Scientist: The surface our nanobody covers is mostly beta strand, with a histidine, two glutamates and a leucine among its side chains. It belongs to a Rho-binding antiterminator from Crenobacter.

The target is: MAGENMARPLCCKNPVFQESTMSSTYRPVACDYYSELELTCLSRKRCAIHYHDDAGREFETLARITDLVTRDAQEFAVLDDGGEIRLDRLISVDGKRRADYGEE

The starting binder is: DVQLQESGGGSVQAGGSLTLSCTASGLDSDLYSFGWYRQAPGKERELIATIFTSGGTSYKDSVQGRFIITRDNTGDNTKSTVTLQMNRLKPEDTAVYYCNTVDIRTRTTTWGQGTRVTVSS

The two are predicted to dock like this:
Amino acid sequence: MAGENMARPLCCKNPVFQESTMSSTYRPVACDYYSELELTCLSRKRCAIHYHDDAGREFETLARITDLVTRDAQEFAVLDDGGEIRLDRLISVDGKRRADYGEE
Amino acid sequence: DVQLQESGGGSVQAGGSLTLSCTASGLDSDLYSFGWYRQAPGKERELIATIFTSGGTSYKDSVQGRFIITRDNTGDNTKSTVTLQMNRLKPEDTAVYYCNTVDIRTRTTTWGQGTRVTVSS
């Protein structure tokens, strides 16, 4: 049995806008992209992470993803420096662009 | 050490095009991002285009749709040529243009010497 963290709290096949009291509305990322992030997290690989903020400004850092967490109906990548990036703000991780992934 | 060599600056009439080039050598990985900046007389240097290690690009609103940044690396990732294609140039694009690179592992930044672009109305 492939047991790679298949139990994800938010459904990726029927994404639903999740209302948030303090931040922009979060739509869960594609299932196949989330699976790539799980593999990256398990590998503990330092990788290039390209992401943006709420204003659309883009950044790039080299970090390990140490955990994927769900909080307030939103999903975050936890980095080894203690920072967090909401998954819908990711542009690319380890050369894997979020835009290249999608539900089938 | 990383070295940058810029070229392609010059004078052009409004509406024209120029291509700037930035050749980087002494790279030791594919973990370098590149940016183009410009500094108009009496103004602060501003970032106008970035190409990230991911291959993604970002542009300042004032150049979006007119400028195109591209990058071509050697297969061993020791050299990179970064190009800024500038189209539909306006007099307000007159500036000294600089390329830089950032090693995202160390945040070490290397700057080019700058190349002057003049756009006549």
């Amino acid at each position: 049995m492939a047991g790679e963290n298949m139990a994800r709290p938010l459904c990726c096949k029927n994404p639903v806008f999740q209302e948030s009291t303090m931040s922009s509305t979060y739509r869960p990322v594609a299932c196949d992209y989330y699976s790539e992030l799980e593999l990256t997290c398990l590998s503990r690989k330092r990788c290039a992470i390209h992401y943006h903020d709420d204003a659309g400004r883009e950044f790039e850092t080299l970090a390990r993803i140490t955990d994927l967490v769900t909080r307030d109906a939103q999903e975050f990548a936890v980095l080894d420096d203690g920072g967090e990036i909401r998954l819908d703000r990711l542009i690319s991780v380890d050369g894997k662009r979020r835009a290249d992934y999608g539900e089938e | 050490d990383v070295q940058l060599q810029e070229s392609g600056g010059g004078s052009v009439q409004a509406g024209g095009s120029l291509t700037l080039s930035c050749t980087a050598s002494g790279l030791d990985s594919d973990l370098y991002s590149f940016g183009w900046y410009r500094q108009a007389p009496g103004k602060e240097r501003e970032l106008i285009a970035t190409i990230f290690t991911s291959g993604g690009t970002s542009y300042k609103d004032s150049v979006q749709g007119r400028f195109i940044i591209t990058r071509d690396n050697t297969g061993d990732n020791t050299k990179s040529t970064v190009t800024l294609q500038m189209n539909r140039l306006k007099p307000e694009d007159t500036a000294v243009y600089y390329c830089n690179t950032v090693d995202i592992r160390t945040r070490t930044t290397t700057w080019g010497q700058g190349t002057r672009v003049t756009v006549s109305s």

Numbering each chain sequentially, without an antibody scheme, how do they meet?

Colleague: All the structures and binding outcomes here are computed predictions, not measurements. In the binder's CDR2 loop, Phe52 lies against target His50, Glu58 and Glu60. Binder Thr53 hydrogen-bonds to Glu60, and Ser54 to both His50 and Glu60. From CDR3, Ile104 rests on target Glu60 and Leu62, and Arg105 on Leu62.

Scientist: Call the best design so far the template. If it acquires S54D+V102R, which way does binding move?

Colleague: Sharply upward, by prediction, so this variant becomes the template. Binder Asp54 keeps a hydrogen bond to target His50 and adds one to Ser92, though it loses the backbone bond to Glu60 and sits near that residue's like charge. Binder position 102 has no steady contact before or after. That points to Asp54, but neither replacement is tested alone.

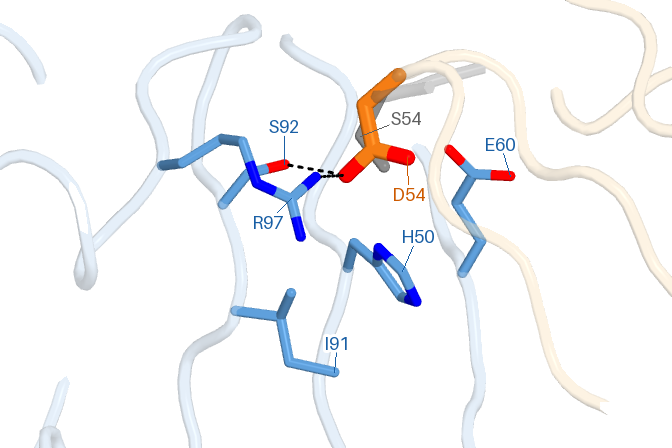
S54D near target His50, Glu60, Ser92 and Arg97, with the old side chain gray, the new one orange and target residues blue. Dashes in these pictures mark polar contacts in a single prediction; the text follows the consensus of the predictions, so the two can differ.

Scientist: Can you tell me whether F52N makes this a weaker binder?

Colleague: Yes, it is predicted to be far weaker. The binder's Phe52 ring spans target His50, Glu58, Phe59 and Glu60. A small amide probably cannot cover that stretch, and no reliable binding arrangement emerges.

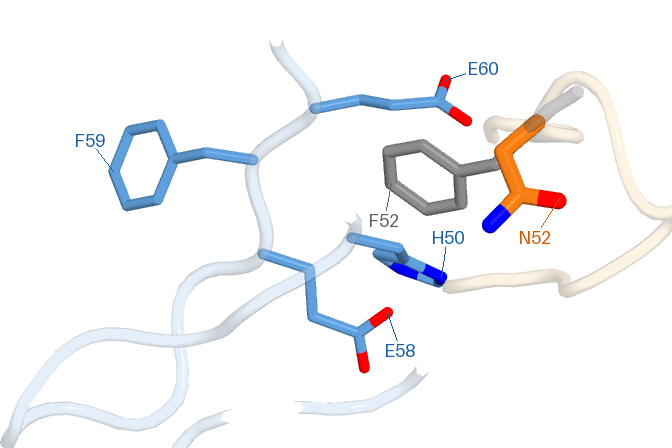
F52N overlaid on the template's pose, beside target His50, Glu58, Phe59 and Glu60.

Scientist: Would F52S be a gain or a loss?

Colleague: A large predicted loss, with the binder's placement uncertain. Serine is smaller still and would presumably leave bare the surface under the ring.

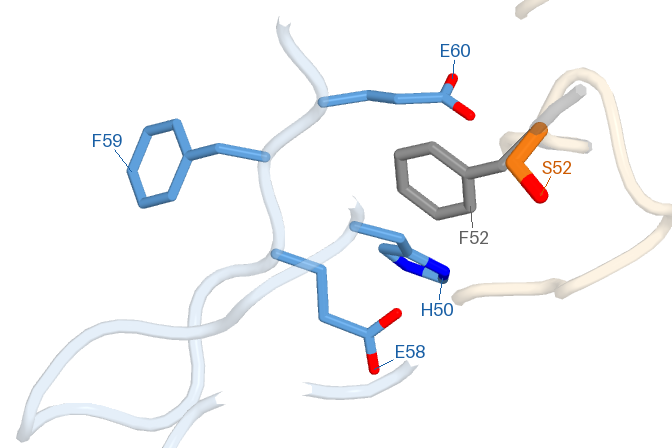
F52S in the template's pose, with target His50, Glu58, Phe59 and Glu60.

Scientist: Is D54S+R105W likely to harm binding?

Colleague: Yes, severe harm is expected. It removes the aspartate bonded to target His50 and Ser92 and puts a bulky ring where arginine meets target Leu62. Without a dependable structure, I cannot divide the blame.

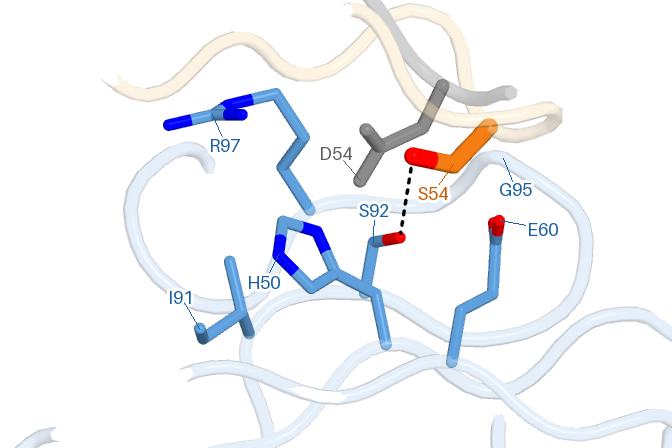
D54S among target His50, Glu60, Ser92 and Arg97.

Scientist: Suppose the template takes S58D. Where does binding go?

Colleague: Far downward in the prediction, with no settled pose. Binder Ser58 lies against target Glu58, so aspartate would bring two negative charges together. Repulsion is a plausible cause.

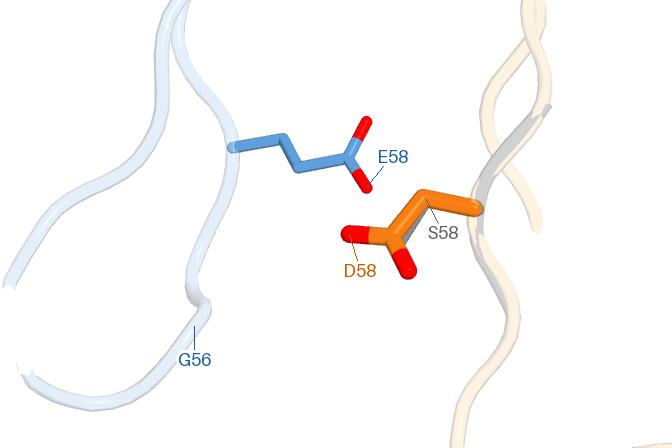
S58D overlaid on the template's pose, near target Gly56 and Glu58.

Scientist: I wonder whether S33L+I104R+R105N weakens the binder.

Colleague: Yes, computed binding is much weaker, and the pose is unclear. In the template, Ser33 grazes target Glu60, Ile104 covers target Ala48, Glu60 and Leu62, and Arg105 also meets Leu62. The replacements may spoil that partly nonpolar packing or crowd Glu60, but their effects are entangled.

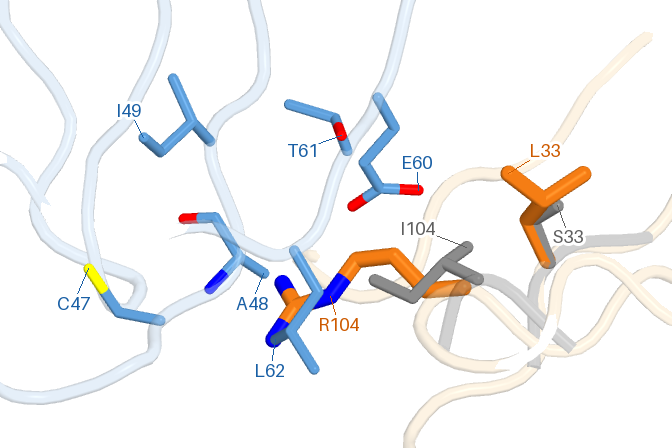
I104R and S33L in the template's pose, with target Ala48, Glu60 and Leu62.

Scientist: Is S33T+D54S a gain or a loss?

Colleague: A heavy loss, as modelled. Binder Thr33 gains a hydrogen bond to target Glu60, but Ser54 gives up the bonds to target His50 and Ser92 and only brushes Glu60. The lost bonds seem to outweigh the new one.

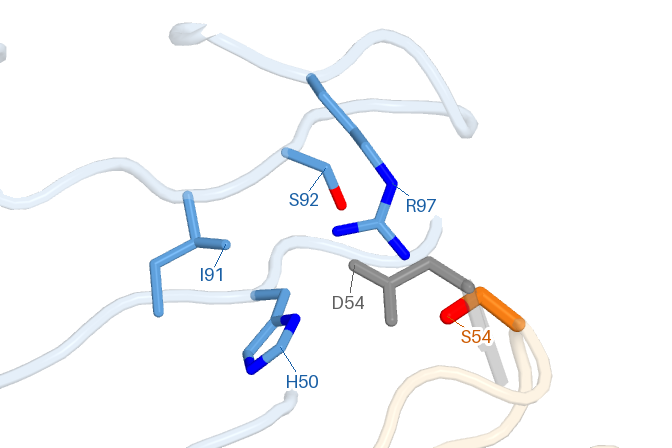
D54S beside target His50, Ile91, Ser92 and Arg97.

Scientist: Is F52I likely to be harmful?

Colleague: Yes, it is predicted to be very harmful, and the binder finds no convincing position. Isoleucine is hydrophobic too, which suggests that the patch around target His50 and Glu60 also needs the breadth of a flat ring.

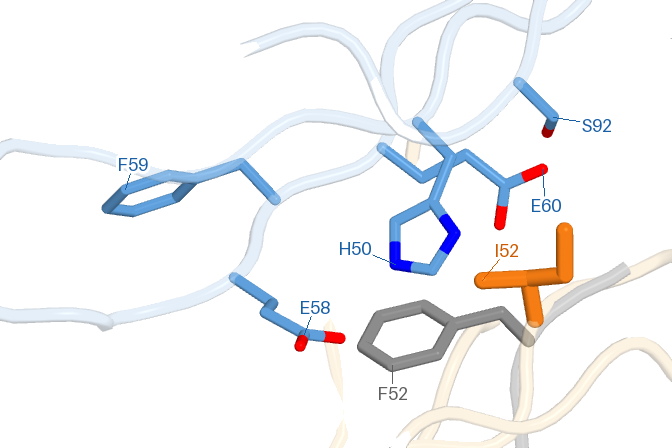
F52I with target His50, Glu58, Phe59 and Glu60.

Scientist: If the template acquires F52L+D54E+R107F, which way does binding move?

Colleague: Steeply downward, by prediction. The binder loses its ring at 52, lengthens the acid that reaches target His50 and Ser92, and replaces an arginine that skims target Thr61. The ring is a suspect, given the single replacements, but there is no trustworthy pose to check.

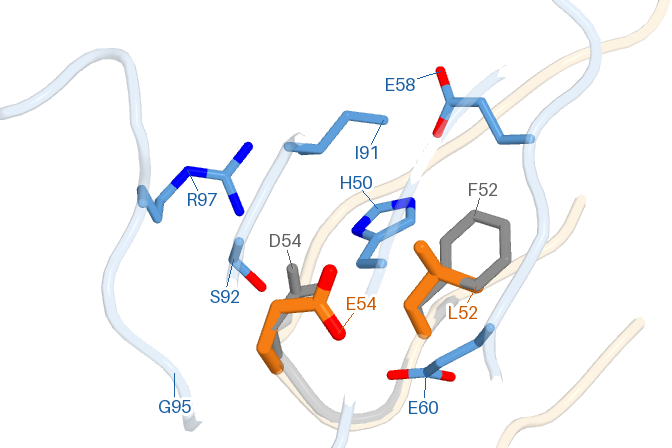
D54E and F52L overlaid on the template's pose, near target His50, Glu58, Glu60 and Ser92.

Scientist: Does I104H make it a weaker binder?

Colleague: Yes, far weaker in the prediction, with no clear docking position. Binder Ile104 sits on target Ala48, Glu60 and Leu62. The alanine and leucine offer hydrocarbon surface, which probably suits a polar imidazole poorly.

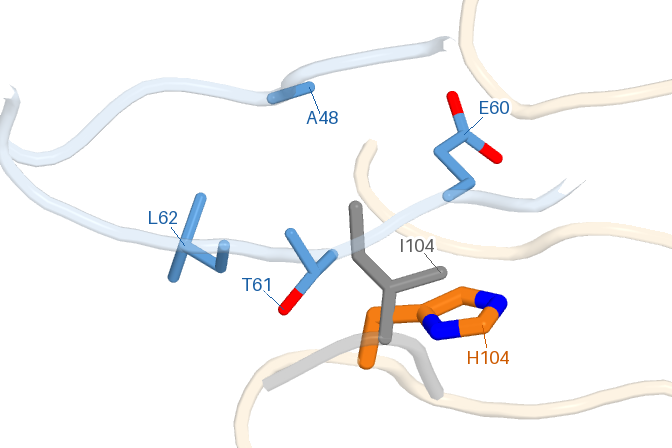
I104H in the template's pose, beside target Ala48, Glu60 and Leu62.

Scientist: Would F52K+D54S+G56K be a gain or a loss?

Colleague: A large computed loss, and the binder docks differently. Its Lys52 leaves the ring's patch to form a salt bridge with target Asp32 and a hydrogen bond to the backbone of target Tyr101. Binder positions 54 and 56 have no steady contact, whereas Asp54 bonds to target His50 and Ser92 and Gly56 grazes His50 and Arg97. The new polar contacts apparently fail to compensate.

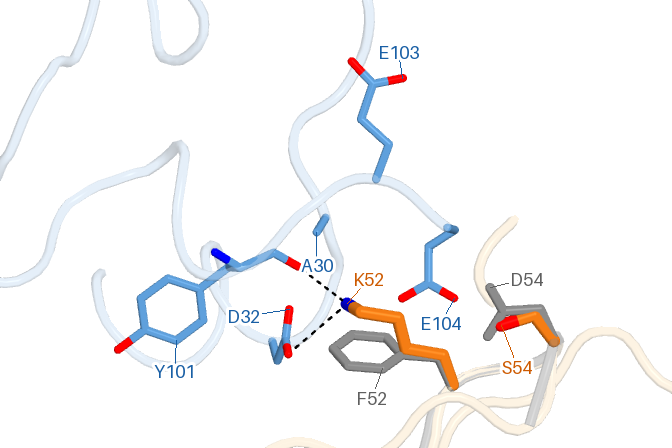
F52K and D54S, with the template laid onto the variant's pose, near target Asp32 and Tyr101.

Scientist: Is S58K+R105Q+R107S likely to hurt?

Colleague: Yes, predicted binding suffers badly. These binder positions meet target Glu58, Leu62 and, faintly, Thr61, respectively. Lysine near Glu58 looks attractive on paper, but the variant cannot be placed reliably, and the contacts do not reveal which replacement hurts.

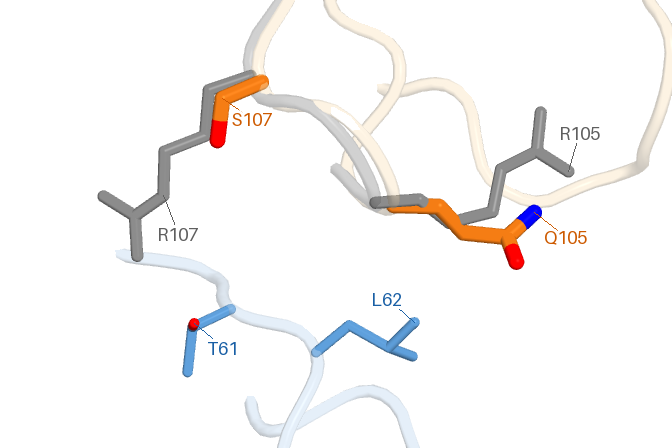
R105Q and R107S overlaid on the template's pose, with target Thr61 and Leu62.

Scientist: With I104R alone, where does binding go?

Colleague: Far downward, as modelled, and the pose is uncertain. Arginine might in principle pair with target Glu60, but it likely sacrifices isoleucine's fit against Ala48 and Leu62. This replacement could by itself account for the loss with S33L+I104R+R105N.

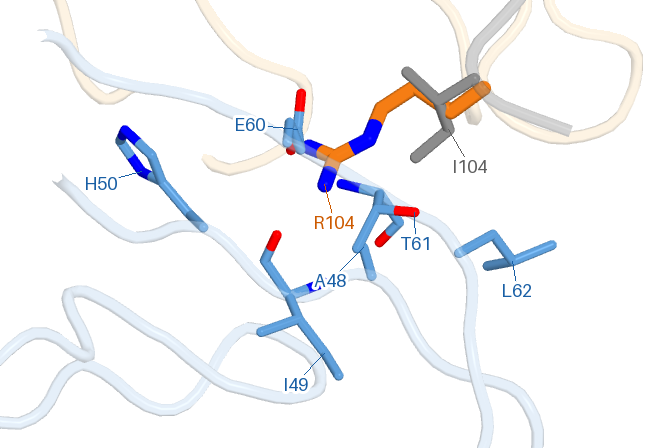
I104R in the template's pose, near target Ala48, Glu60 and Leu62.

Scientist: Can you tell me whether I104L weakens the binder?

Colleague: It is predicted to be stronger, in fact, and becomes the template. Binder Leu104 stays against target Glu60 but lacks isoleucine's contacts with Ala48 and Leu62, so those are evidently dispensable. Size and nonpolar character are preserved, but the contacts do not explain the gain.

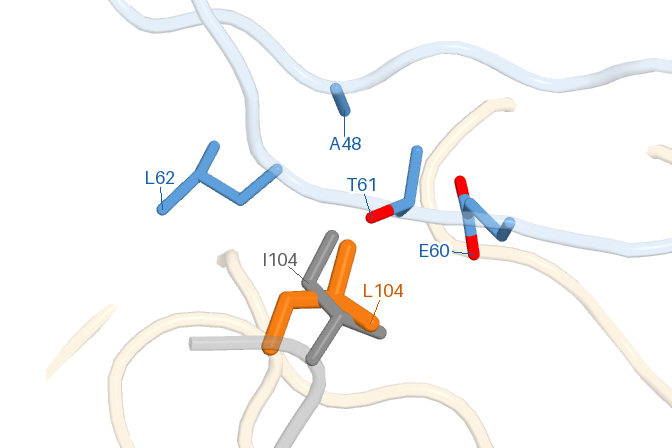
I104L beside target Ala48, Glu60 and Leu62.

Scientist: Would S33T+D54S+T109E be a gain or a loss?

Colleague: A predicted loss. In this template, binder Asp54 also forms a salt bridge with target Arg97. Serine forfeits that and the Ser92 bond, while keeping His50 and regaining a backbone bond to Glu60. Binder position 33 still only brushes Glu60, and 109 has no steady contact either way, so position 54 is the likeliest cause.

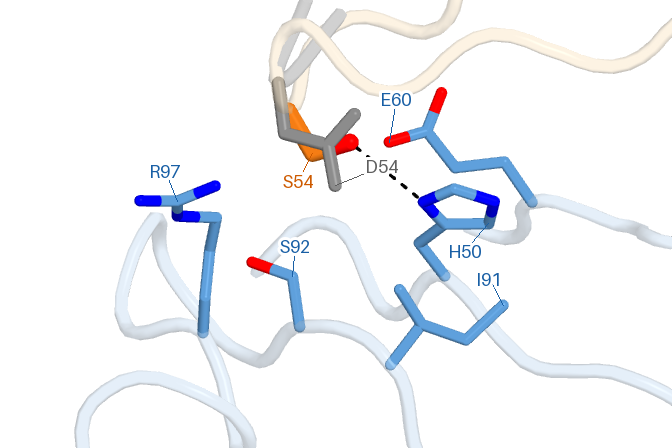
D54S with target His50, Glu60, Ser92 and Arg97.

Scientist: Is F52K+T53N+R105M likely to be harmful?

Colleague: Yes, a large drop is expected, with no credible pose. It replaces the binder's ring, the threonine that holds target Glu60 through backbone and side-chain hydrogen bonds, and the arginine on target Leu62. Any of these could contribute.

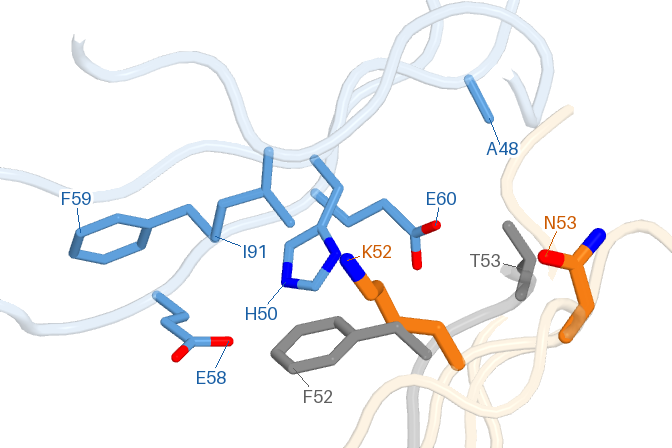
F52K and T53N overlaid on the template's pose, near target His50, Glu58, Phe59 and Glu60.

Scientist: If the template takes L104N, which way does binding move?

Colleague: Sharply downward in the prediction, leaving the placement unresolved. Asparagine is close in shape to the leucine resting on target Glu60, but polar. Together with histidine and arginine, it suggests that this position needs a nonpolar side chain.

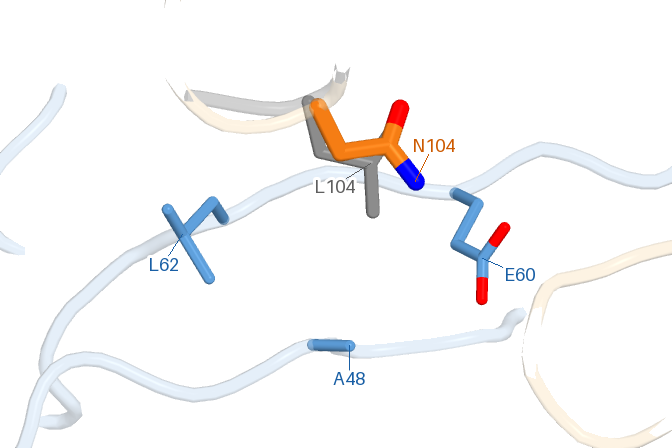
L104N in the template's pose, with target Ala48, Glu60 and Leu62.

Scientist: I wonder whether S33T+R107N+T109E makes it a weaker binder.

Colleague: No, computed binding is stronger, and all three replacements carry forward. Binder Thr33 now presses against target Glu60, which serine only grazes, and binder Arg102 gains a hydrogen bond to that glutamate's backbone. Positions 107 and 109 have no steady contact before or after. A closer fit around Glu60 may explain the gain, though no single replacement can claim it.

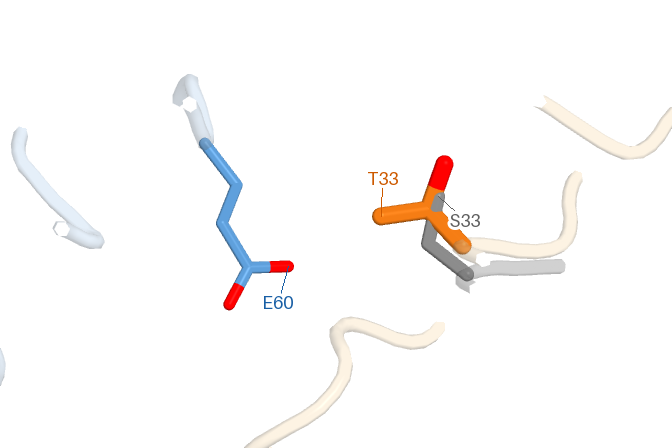
S33T beside target Glu60.

Scientist: Which design is best overall?

Colleague: The one carrying S33T+S54D+V102R+I104L+R107N+T109E. It is predicted to bind far better than the start, with a confidently modelled interface.

Its sequence is: DVQLQESGGGSVQAGGSLTLSCTASGLDSDLYTFGWYRQAPGKERELIATIFTDGGTSYKDSVQGRFIITRDNTGDNTKSTVTLQMNRLKPEDTAVYYCNTRDLRTNTETWGQGTRVTVSS

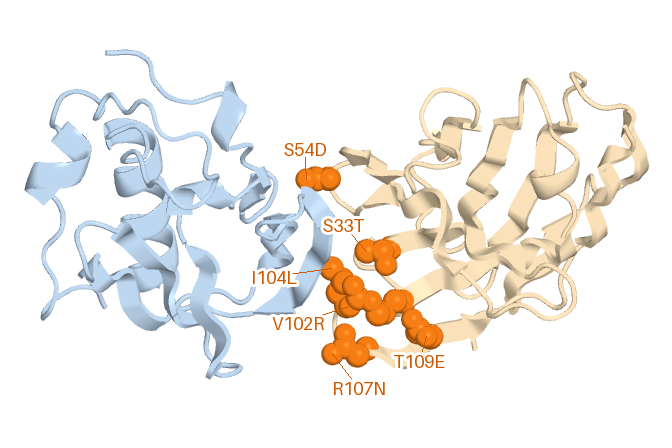
The whole final complex, with the target pale blue, the binder pale orange and side chains that differ from the start as orange spheres.

Scientist: So what does this target want from a binder?

Colleague: The predictions favor surrounding target Glu60, with packing from binder Thr33, Phe52 and Leu104 and hydrogen bonds from Thr53 and Arg102. Binder Leu31 and Arg105 cover target Leu62 nearby.

The clearest preferences are for a broad ring at binder position 52, where phenylalanine beats asparagine, serine and isoleucine, and an aliphatic side chain at 104, preferably leucine. Aspartate appears favored at 54, reaching target His50, Ser92 and Arg97 despite the nearby Glu60, although that position only ever changes alongside others.

The predictions argue against removing the ring, putting polar or charged side chains at 104, or placing an acid at binder position 58, where a small, neutral serine sits against target Glu58.